The target is a TetR/AcrR family transcriptional regulator from Sphingomonadaceae, possibly one domain of the full protein. Its site is a patch of short helices and loops, approached here by an 85-residue helical minibinder. All structures and binding effects described here were computed, not measured.

Target sequence: MKAASCRSWPDSYLIIYIIKLSDGVACVKRRVMGTAKTRLYGGQSQEARVAERREKLMQAAAKLYGQAGTTGVSVTAICAEAGLTPRYFYESFASREELLLAVFAEVCEHLVADVTAAIDARAPADSALTAFFALLAEHPDLARVFLVETDHHDPEMLKVGRAMLARLAALIAPEVTLPLARVGAMGAVLRIARFWIEGDYAEPVAEVSALARRFVDAAR

Starting binder: SGLLTEDDENRIFDEIMRRLKEQYREDDDDDDDDDDDDERMDELMTKQAAKVEEILREARERGLSPSEAYDAALRAEEEALAAAQ

A model of the two together, with the target as the first chain:
């Protein structure tokens, strides 16, 4: 039953899609362990070991952010969740803000990649919009991190979020070609998504998608 | 306006920990017998992380300014480095 490989993507491992660790499928099948087997030898796998620890820190942070929000998550809590010491935190990140930015950037890449993969060529914009809302409902931890973009003051966070929105707009609203109109259409999509998430997904995916489609169509 | 915010605490914590890592790591010529140094750095940073978190929590409860909280955390770092030598 190969559907089981789809099940091997728990919410805490969403970041694996984006990290350049080789085949995501192979990584999922082996389940990243970072154990003695990967330990090697000289500097040969040092870069791989550093990358593995960085990934563990990012996965731990994403999990904690999804559970408790992004404020109040300490370096100590992240390290405990990852099974690493504070020395390894600062091996990869200068600050919690740098880690949050990295996690947010990967969530954005993951979201765009999954929306892209779910596109039905017969109705690409409609299926992209439906997939966007469906993915947020299927992955509450991802959705929680996604909300960071709308509330953050940090210019680097805003830059990452706007780049993600531009990529999503190309998938969801390709017929809206005037730049400000496209920004407005995606603003409506984002606003609908935000209140839907905060309202515990009360409306079905089909309903919120149809509503958002009306705003995108009006911006054409 | 002089109150210690969570953002201030995070910045102070990260700065103290980075300073600790950099100051401790420096003098090694890296003859590749670093396993003992790594374990000592791990112990030092783990203990200091807990200590600085406590200092910053107390500073927030006491209403200290960010600079006062930084000075307290810096003194703890200096004491930890001195004890490690």

The starting binder's first helix lay along the target's G72, V75, Y90 and A94 through R96, and its second along T76 and T85 through R87. Each variant was compared with its parent, the best design up to that point.

## Variant 1

Mutating N to E at position 10 and M to R at position 45 would probably compromise binding severely. In helix 1, N10 had hydrogen-bonded to the target's R96; in helix 2, M45 had rested on the target's P86 and R87. The variant could not be placed reliably, perhaps because the new arginine repelled R87.

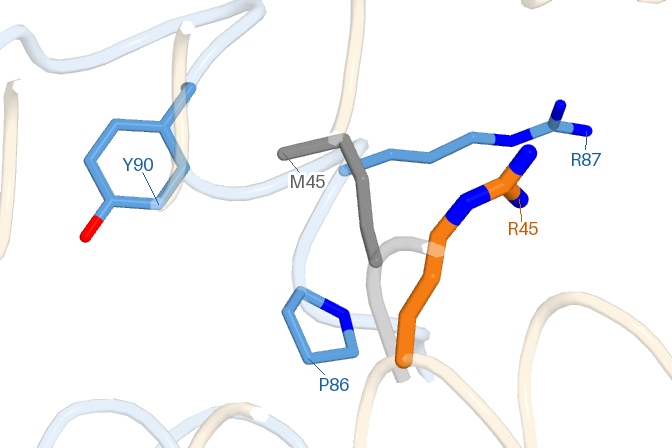
M to R at position 45 near P86, R87 and Y90, with the old side chain gray, the new one orange and target residues blue. Only one of the repeated predictions is pictured each time, with dashes for its possible hydrogen bonds; only those that persist from model to model count as bonds in the text.

## Variant 2

N to D at position 10, M to F at 17 and D to L at 38 appeared to weaken predicted binding greatly. No dependable complex emerged. Leucine could not keep the salt bridge from helix 2 to the target's R87, and a rigid ring may have fitted poorly where M17, in helix 1, met the target's Y90.

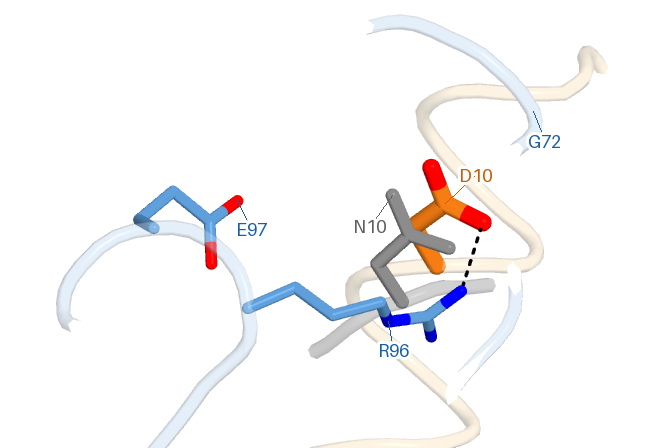
N to D at position 10 near the target's G72, R96 and E97.

## Variant 3

In silico, N to E at position 10 with F to Y at 13 lowered affinity sharply. E10 still touched the target's R96 but lost the hydrogen bond. Y13, in helix 1, stayed against the target's V75, possibly bringing an unwelcome hydroxyl to a nonpolar contact.

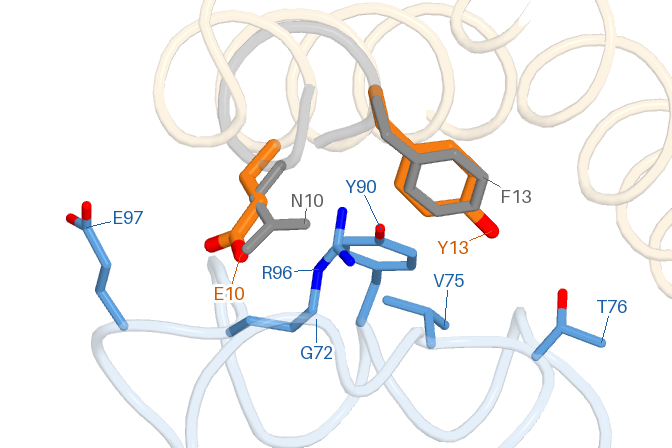
F to Y at position 13 and N to E at 10 near the target's V75 and R96.

## Variant 4

With N to F at position 10, D to A at 28 and E to A at 61, the binder was predicted to bind more strongly. F10 traded the hydrogen bond for broader packing across the target's G72, V73, S74 and R96. Positions 28, in a loop, and 61, in helix 2, made no lasting target contact, so the ring was the likeliest contributor, though it was not tested alone. This variant became the parent.

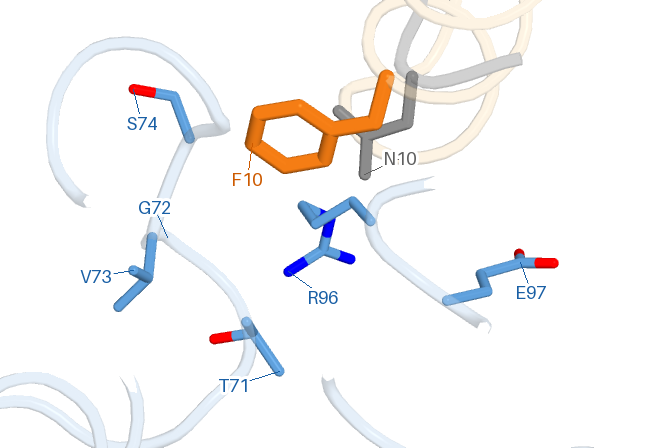
N to F at position 10 near the target's G72, V73, S74 and R96.

## Variant 5

Changing D to V at position 14, M to I at 17 and D to E at 38 would probably impair binding badly. The binding mode became uncertain. D14, in helix 1, had hydrogen-bonded to the target's Y90 and the backbone of R96, which a valine side chain cannot do. The other mutations may also have disturbed contacts with the target's Y90 and R87.

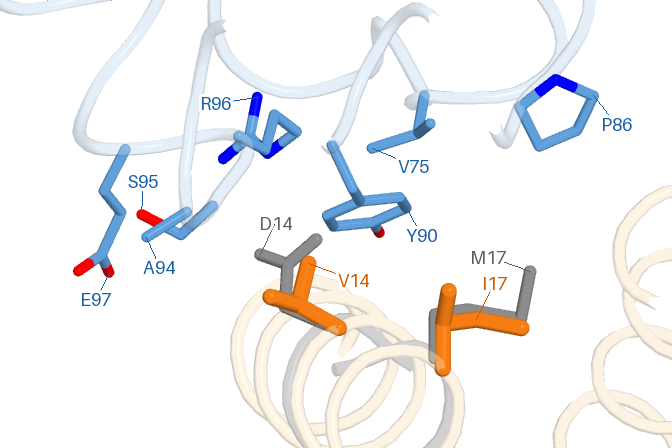
D to V at position 14 and M to I at 17, overlaid on the parent's pose near the target's Y90 and R96.

## Variant 6

E to A at position 6, F to L at 10 and D to L at 14 appeared to cut predicted binding steeply. No reliable pose was found. E6, early in helix 1, had only grazed the target's T71 and G72, so losing the ring and D14's hydrogen bonds probably mattered more.

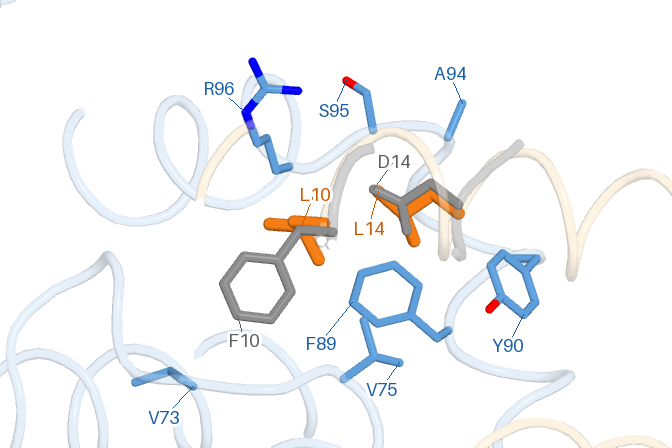
D to L at position 14 and F to L at 10 near the target's V73, Y90 and R96.

## Variant 7

E to Q at position 6 with M to G at 17 lowered computed affinity markedly. The variant had no well-defined placement. Glycine removed the side chain that had rested on the target's Y90 and may also have loosened the helix.

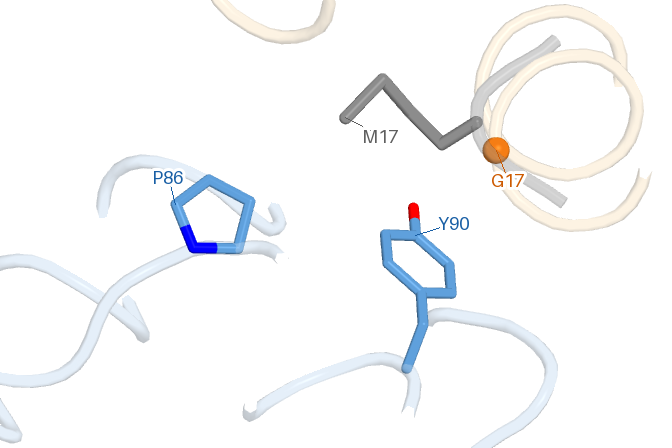
M to G at position 17, overlaid on the parent's pose near the target's P86 and Y90.

## Variant 8

Given F to Y at position 13 and M to I at 45, the binder was expected to bind far less strongly. Its pose was unresolved. The added hydroxyl may have been unsuited to the target's V75, or shorter, branched isoleucine may have failed to reach the target's R87 as methionine had.

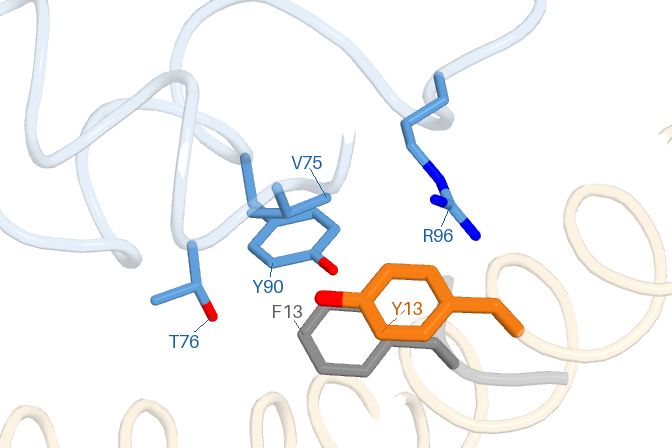
F to Y at position 13 near the target's V75, T76, Y90 and R96.

## Variant 9

Mutating E to M at position 6 and F to A at 10 would probably reduce binding. M6 remained marginal, while A10 merely brushed the target's R96 and gave up G72 through S74, consistent with the ring's coverage being useful.

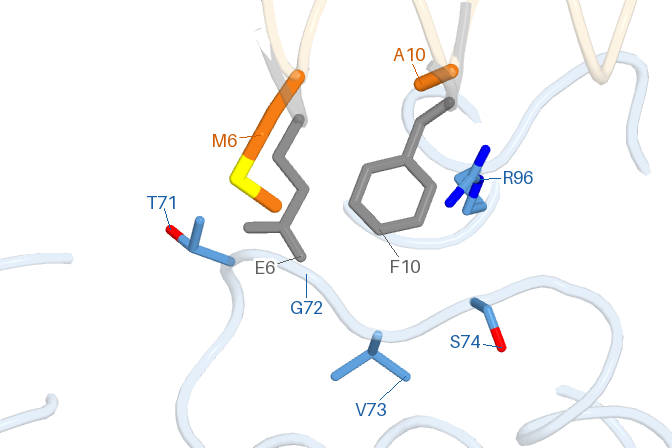
F to A at position 10 and E to M at 6 near the target's G72, S74 and R96.

## Variant 10

R to M at position 18 and M to L at 41 appeared to boost predicted binding. R18, in helix 1, had contacted the target's A94 at the start but held no lasting contact in the parent. M18 settled against the target's Y90 and A94, plausibly adding nonpolar burial. L41, in helix 2, kept methionine's contact with the target's R87. Neither mutation was isolated, and both were carried into the new parent.

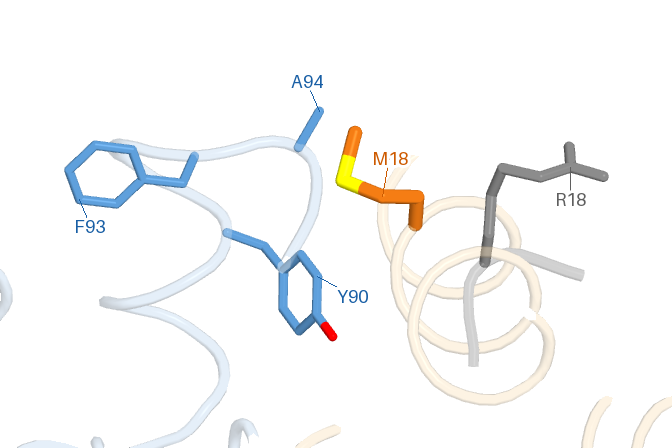
R to M at position 18 near the target's Y90, F93 and A94.

## Variant 11

In silico, E to L at position 6 with V to I at 52 left affinity about the same. L6 only skimmed the target's T71 and G72, and position 52, in helix 2, engaged the target neither before nor after. The parent was retained.

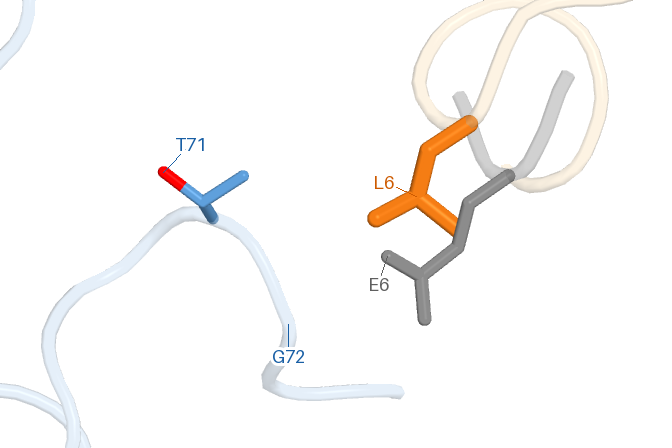
E to L at position 6 near the target's T71 and G72.

## Variant 12

With D to N at position 34 and A to E at 49, both in helix 2, the binder was predicted to bind much more weakly. No trustworthy complex formed. D34 had made no lasting contact, whereas A49 had sat against the target's P86, where a larger, charged side chain probably did not fit.

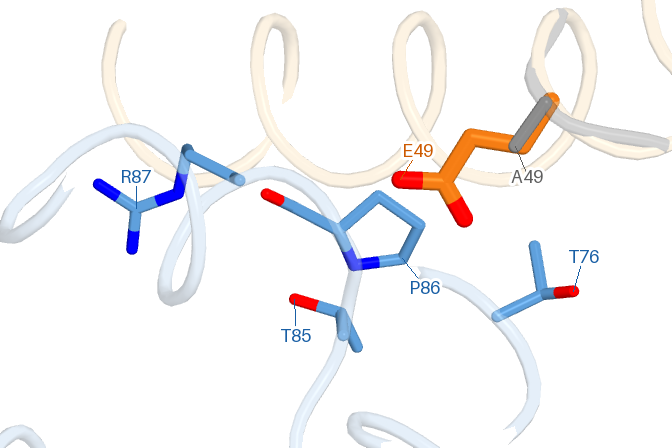
A to E at position 49, overlaid on the parent's pose near the target's T85, P86 and R87.

## Variant 13

Changing E to R at positions 43 and 54 would probably leave binding essentially untouched. Both helix 2 positions stayed out of steady contact with the target, which may explain why charge reversal was tolerated. Neither mutation was kept.

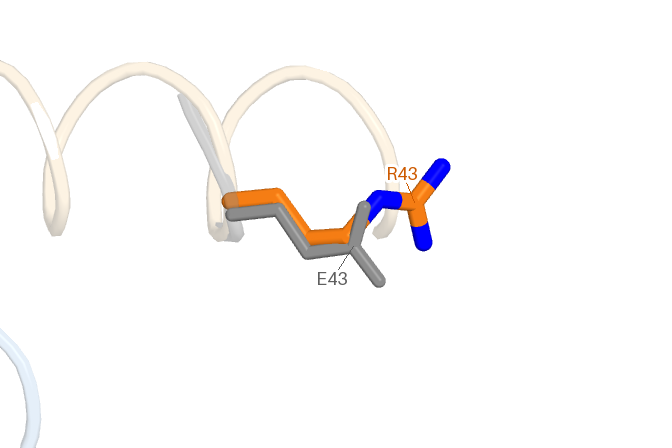
E to R at position 43, with no target residue close enough to draw.

## Variant 14

E to R at position 6, D to E at 14 and D to P at 34 appeared to compromise predicted binding heavily. R6 gained a hydrogen bond to the target's G72 backbone. The longer E14 kept its bond to the target's R96 backbone but lost Y90. The binder also lost K21's hydrogen bond to the Y90 backbone and D38's salt bridge with R87, the latter perhaps because proline distorted helix 2.

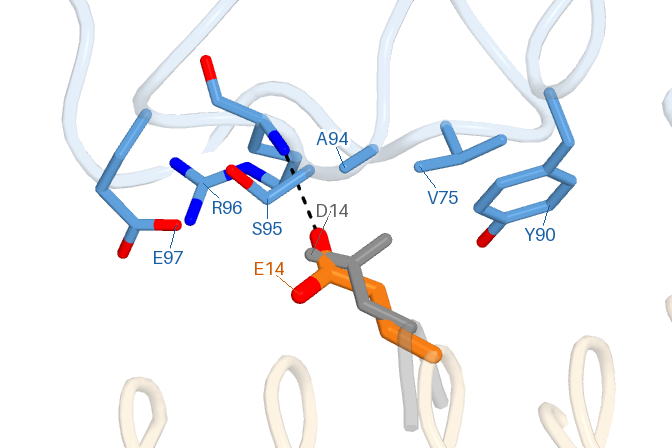
D to E at position 14 near the target's Y90, S95, R96 and E97.

## Variant 15

E to L at position 6 with L to E at 74 hardly altered computed affinity. L6 again just grazed the target's T71 and G72, and position 74, in helix 3, stayed outside the interface. The parent stood.

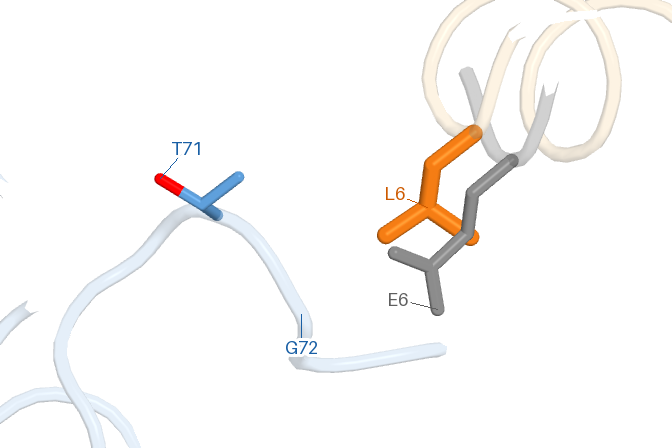
E to L at position 6 beside the target's T71 and G72.

## Variant 16

Given E to N at position 6, M to V at 17 and E to G at 53, the binder was expected to bind far less strongly. Its position on the target was uncertain. Valine may have been too short to reach the target's Y90, and glycine removed the helix 2 side chain that had hydrogen-bonded to the target's T76.

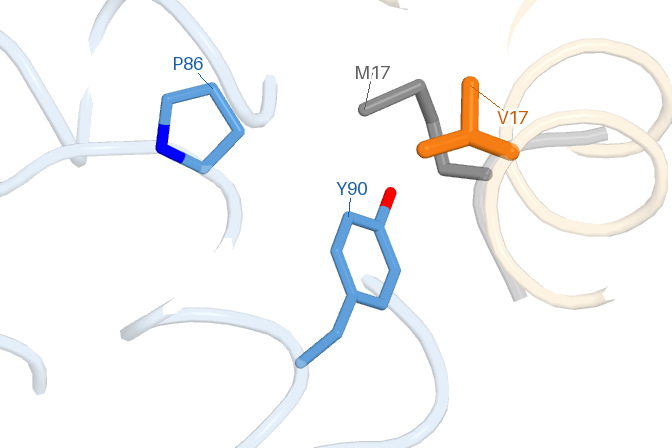
M to V at position 17, overlaid on the parent's pose near the target's P86 and Y90.

## Variant 17

Mutating E to Q at position 6, F to T at 10 and D to Y at 34 would probably weaken binding. Q6 was peripheral and Y34 made no lasting contact. T10 still met the target's R96 but no longer covered G72 and S74, the likeliest cost.

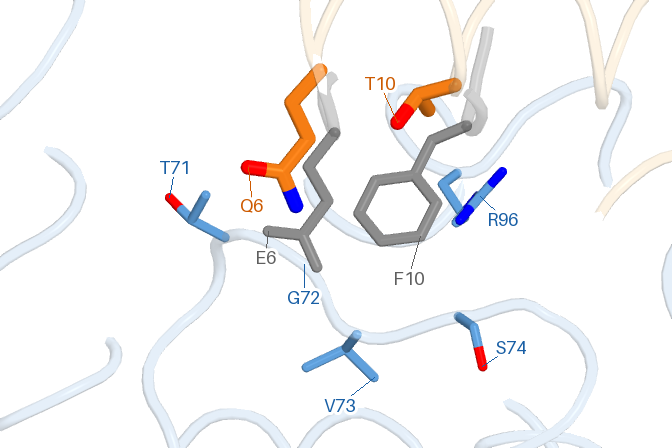
F to T at position 10 and E to Q at 6 near the target's G72, S74 and R96.

## Variant 18

D to E at position 34 and R to A at 75 appeared neutral for predicted binding. Neither position, in helices 2 and 3 respectively, held a target contact before or after, and the parent was kept.

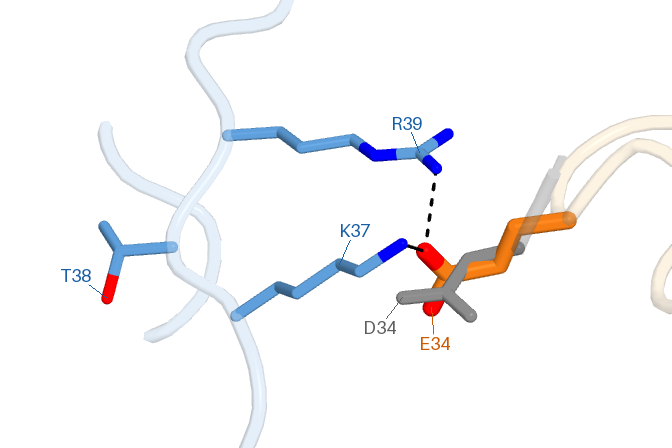
D to E at position 34 near the target's K37, T38 and R39.

## The resulting design

Variant 10 was the best overall, with a confidently modelled interface and much better predicted binding than the start. It carried N to F at position 10, R to M at 18, D to A at 28, M to L at 41 and E to A at 61.

Final binder: SGLLTEDDEFRIFDEIMMRLKEQYREDADDDDDDDDDDERLDELMTKQAAKVEEILREARARGLSPSEAYDAALRAEEEALAAAQ

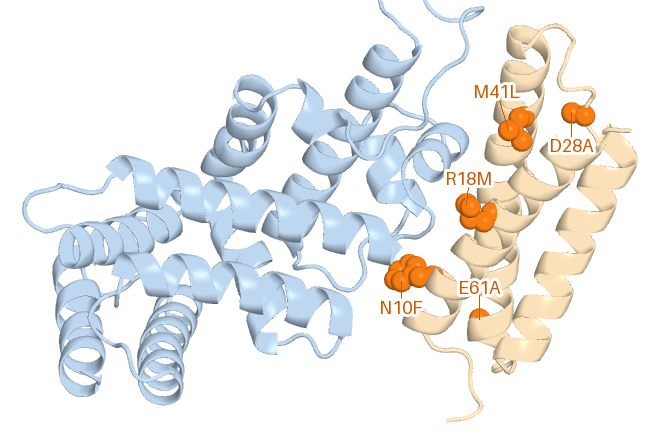
The final complex, with the target pale blue, the binder pale orange and side chains that differ from the start as orange spheres.

## What the target wants

On the binder's helix 1, the predictions favored an aromatic ring at position 10 over the target's G72, S74 and R96, and phenylalanine at 13 against V75 and T76. They favored a short aspartate at 14, hydrogen-bonded to Y90 and the R96 backbone, and flexible methionines at 17 and 18 against Y90. The binder's K21 added a hydrogen bond to that tyrosine's backbone.

On helix 2, they favored surrounding the target's R87 with acids at 38 and 42 and nonpolar side chains at 41 and 45, with D42 also bonding to T85. A small residue suited position 49 against the target's P86, and glutamate suited 53 beside T76.

Because mutations always came in groups, the cautions are inferences. The predictions argued against small or acidic residues at binder position 10, tyrosine at 13, replacing D14, M17 or M45, a large charged residue at 49, and glycine or proline in the contacting helices. Positions 6, 34, 43, 52, 54, 74 and 75 tolerated some substitutions but offered no clear predicted gain.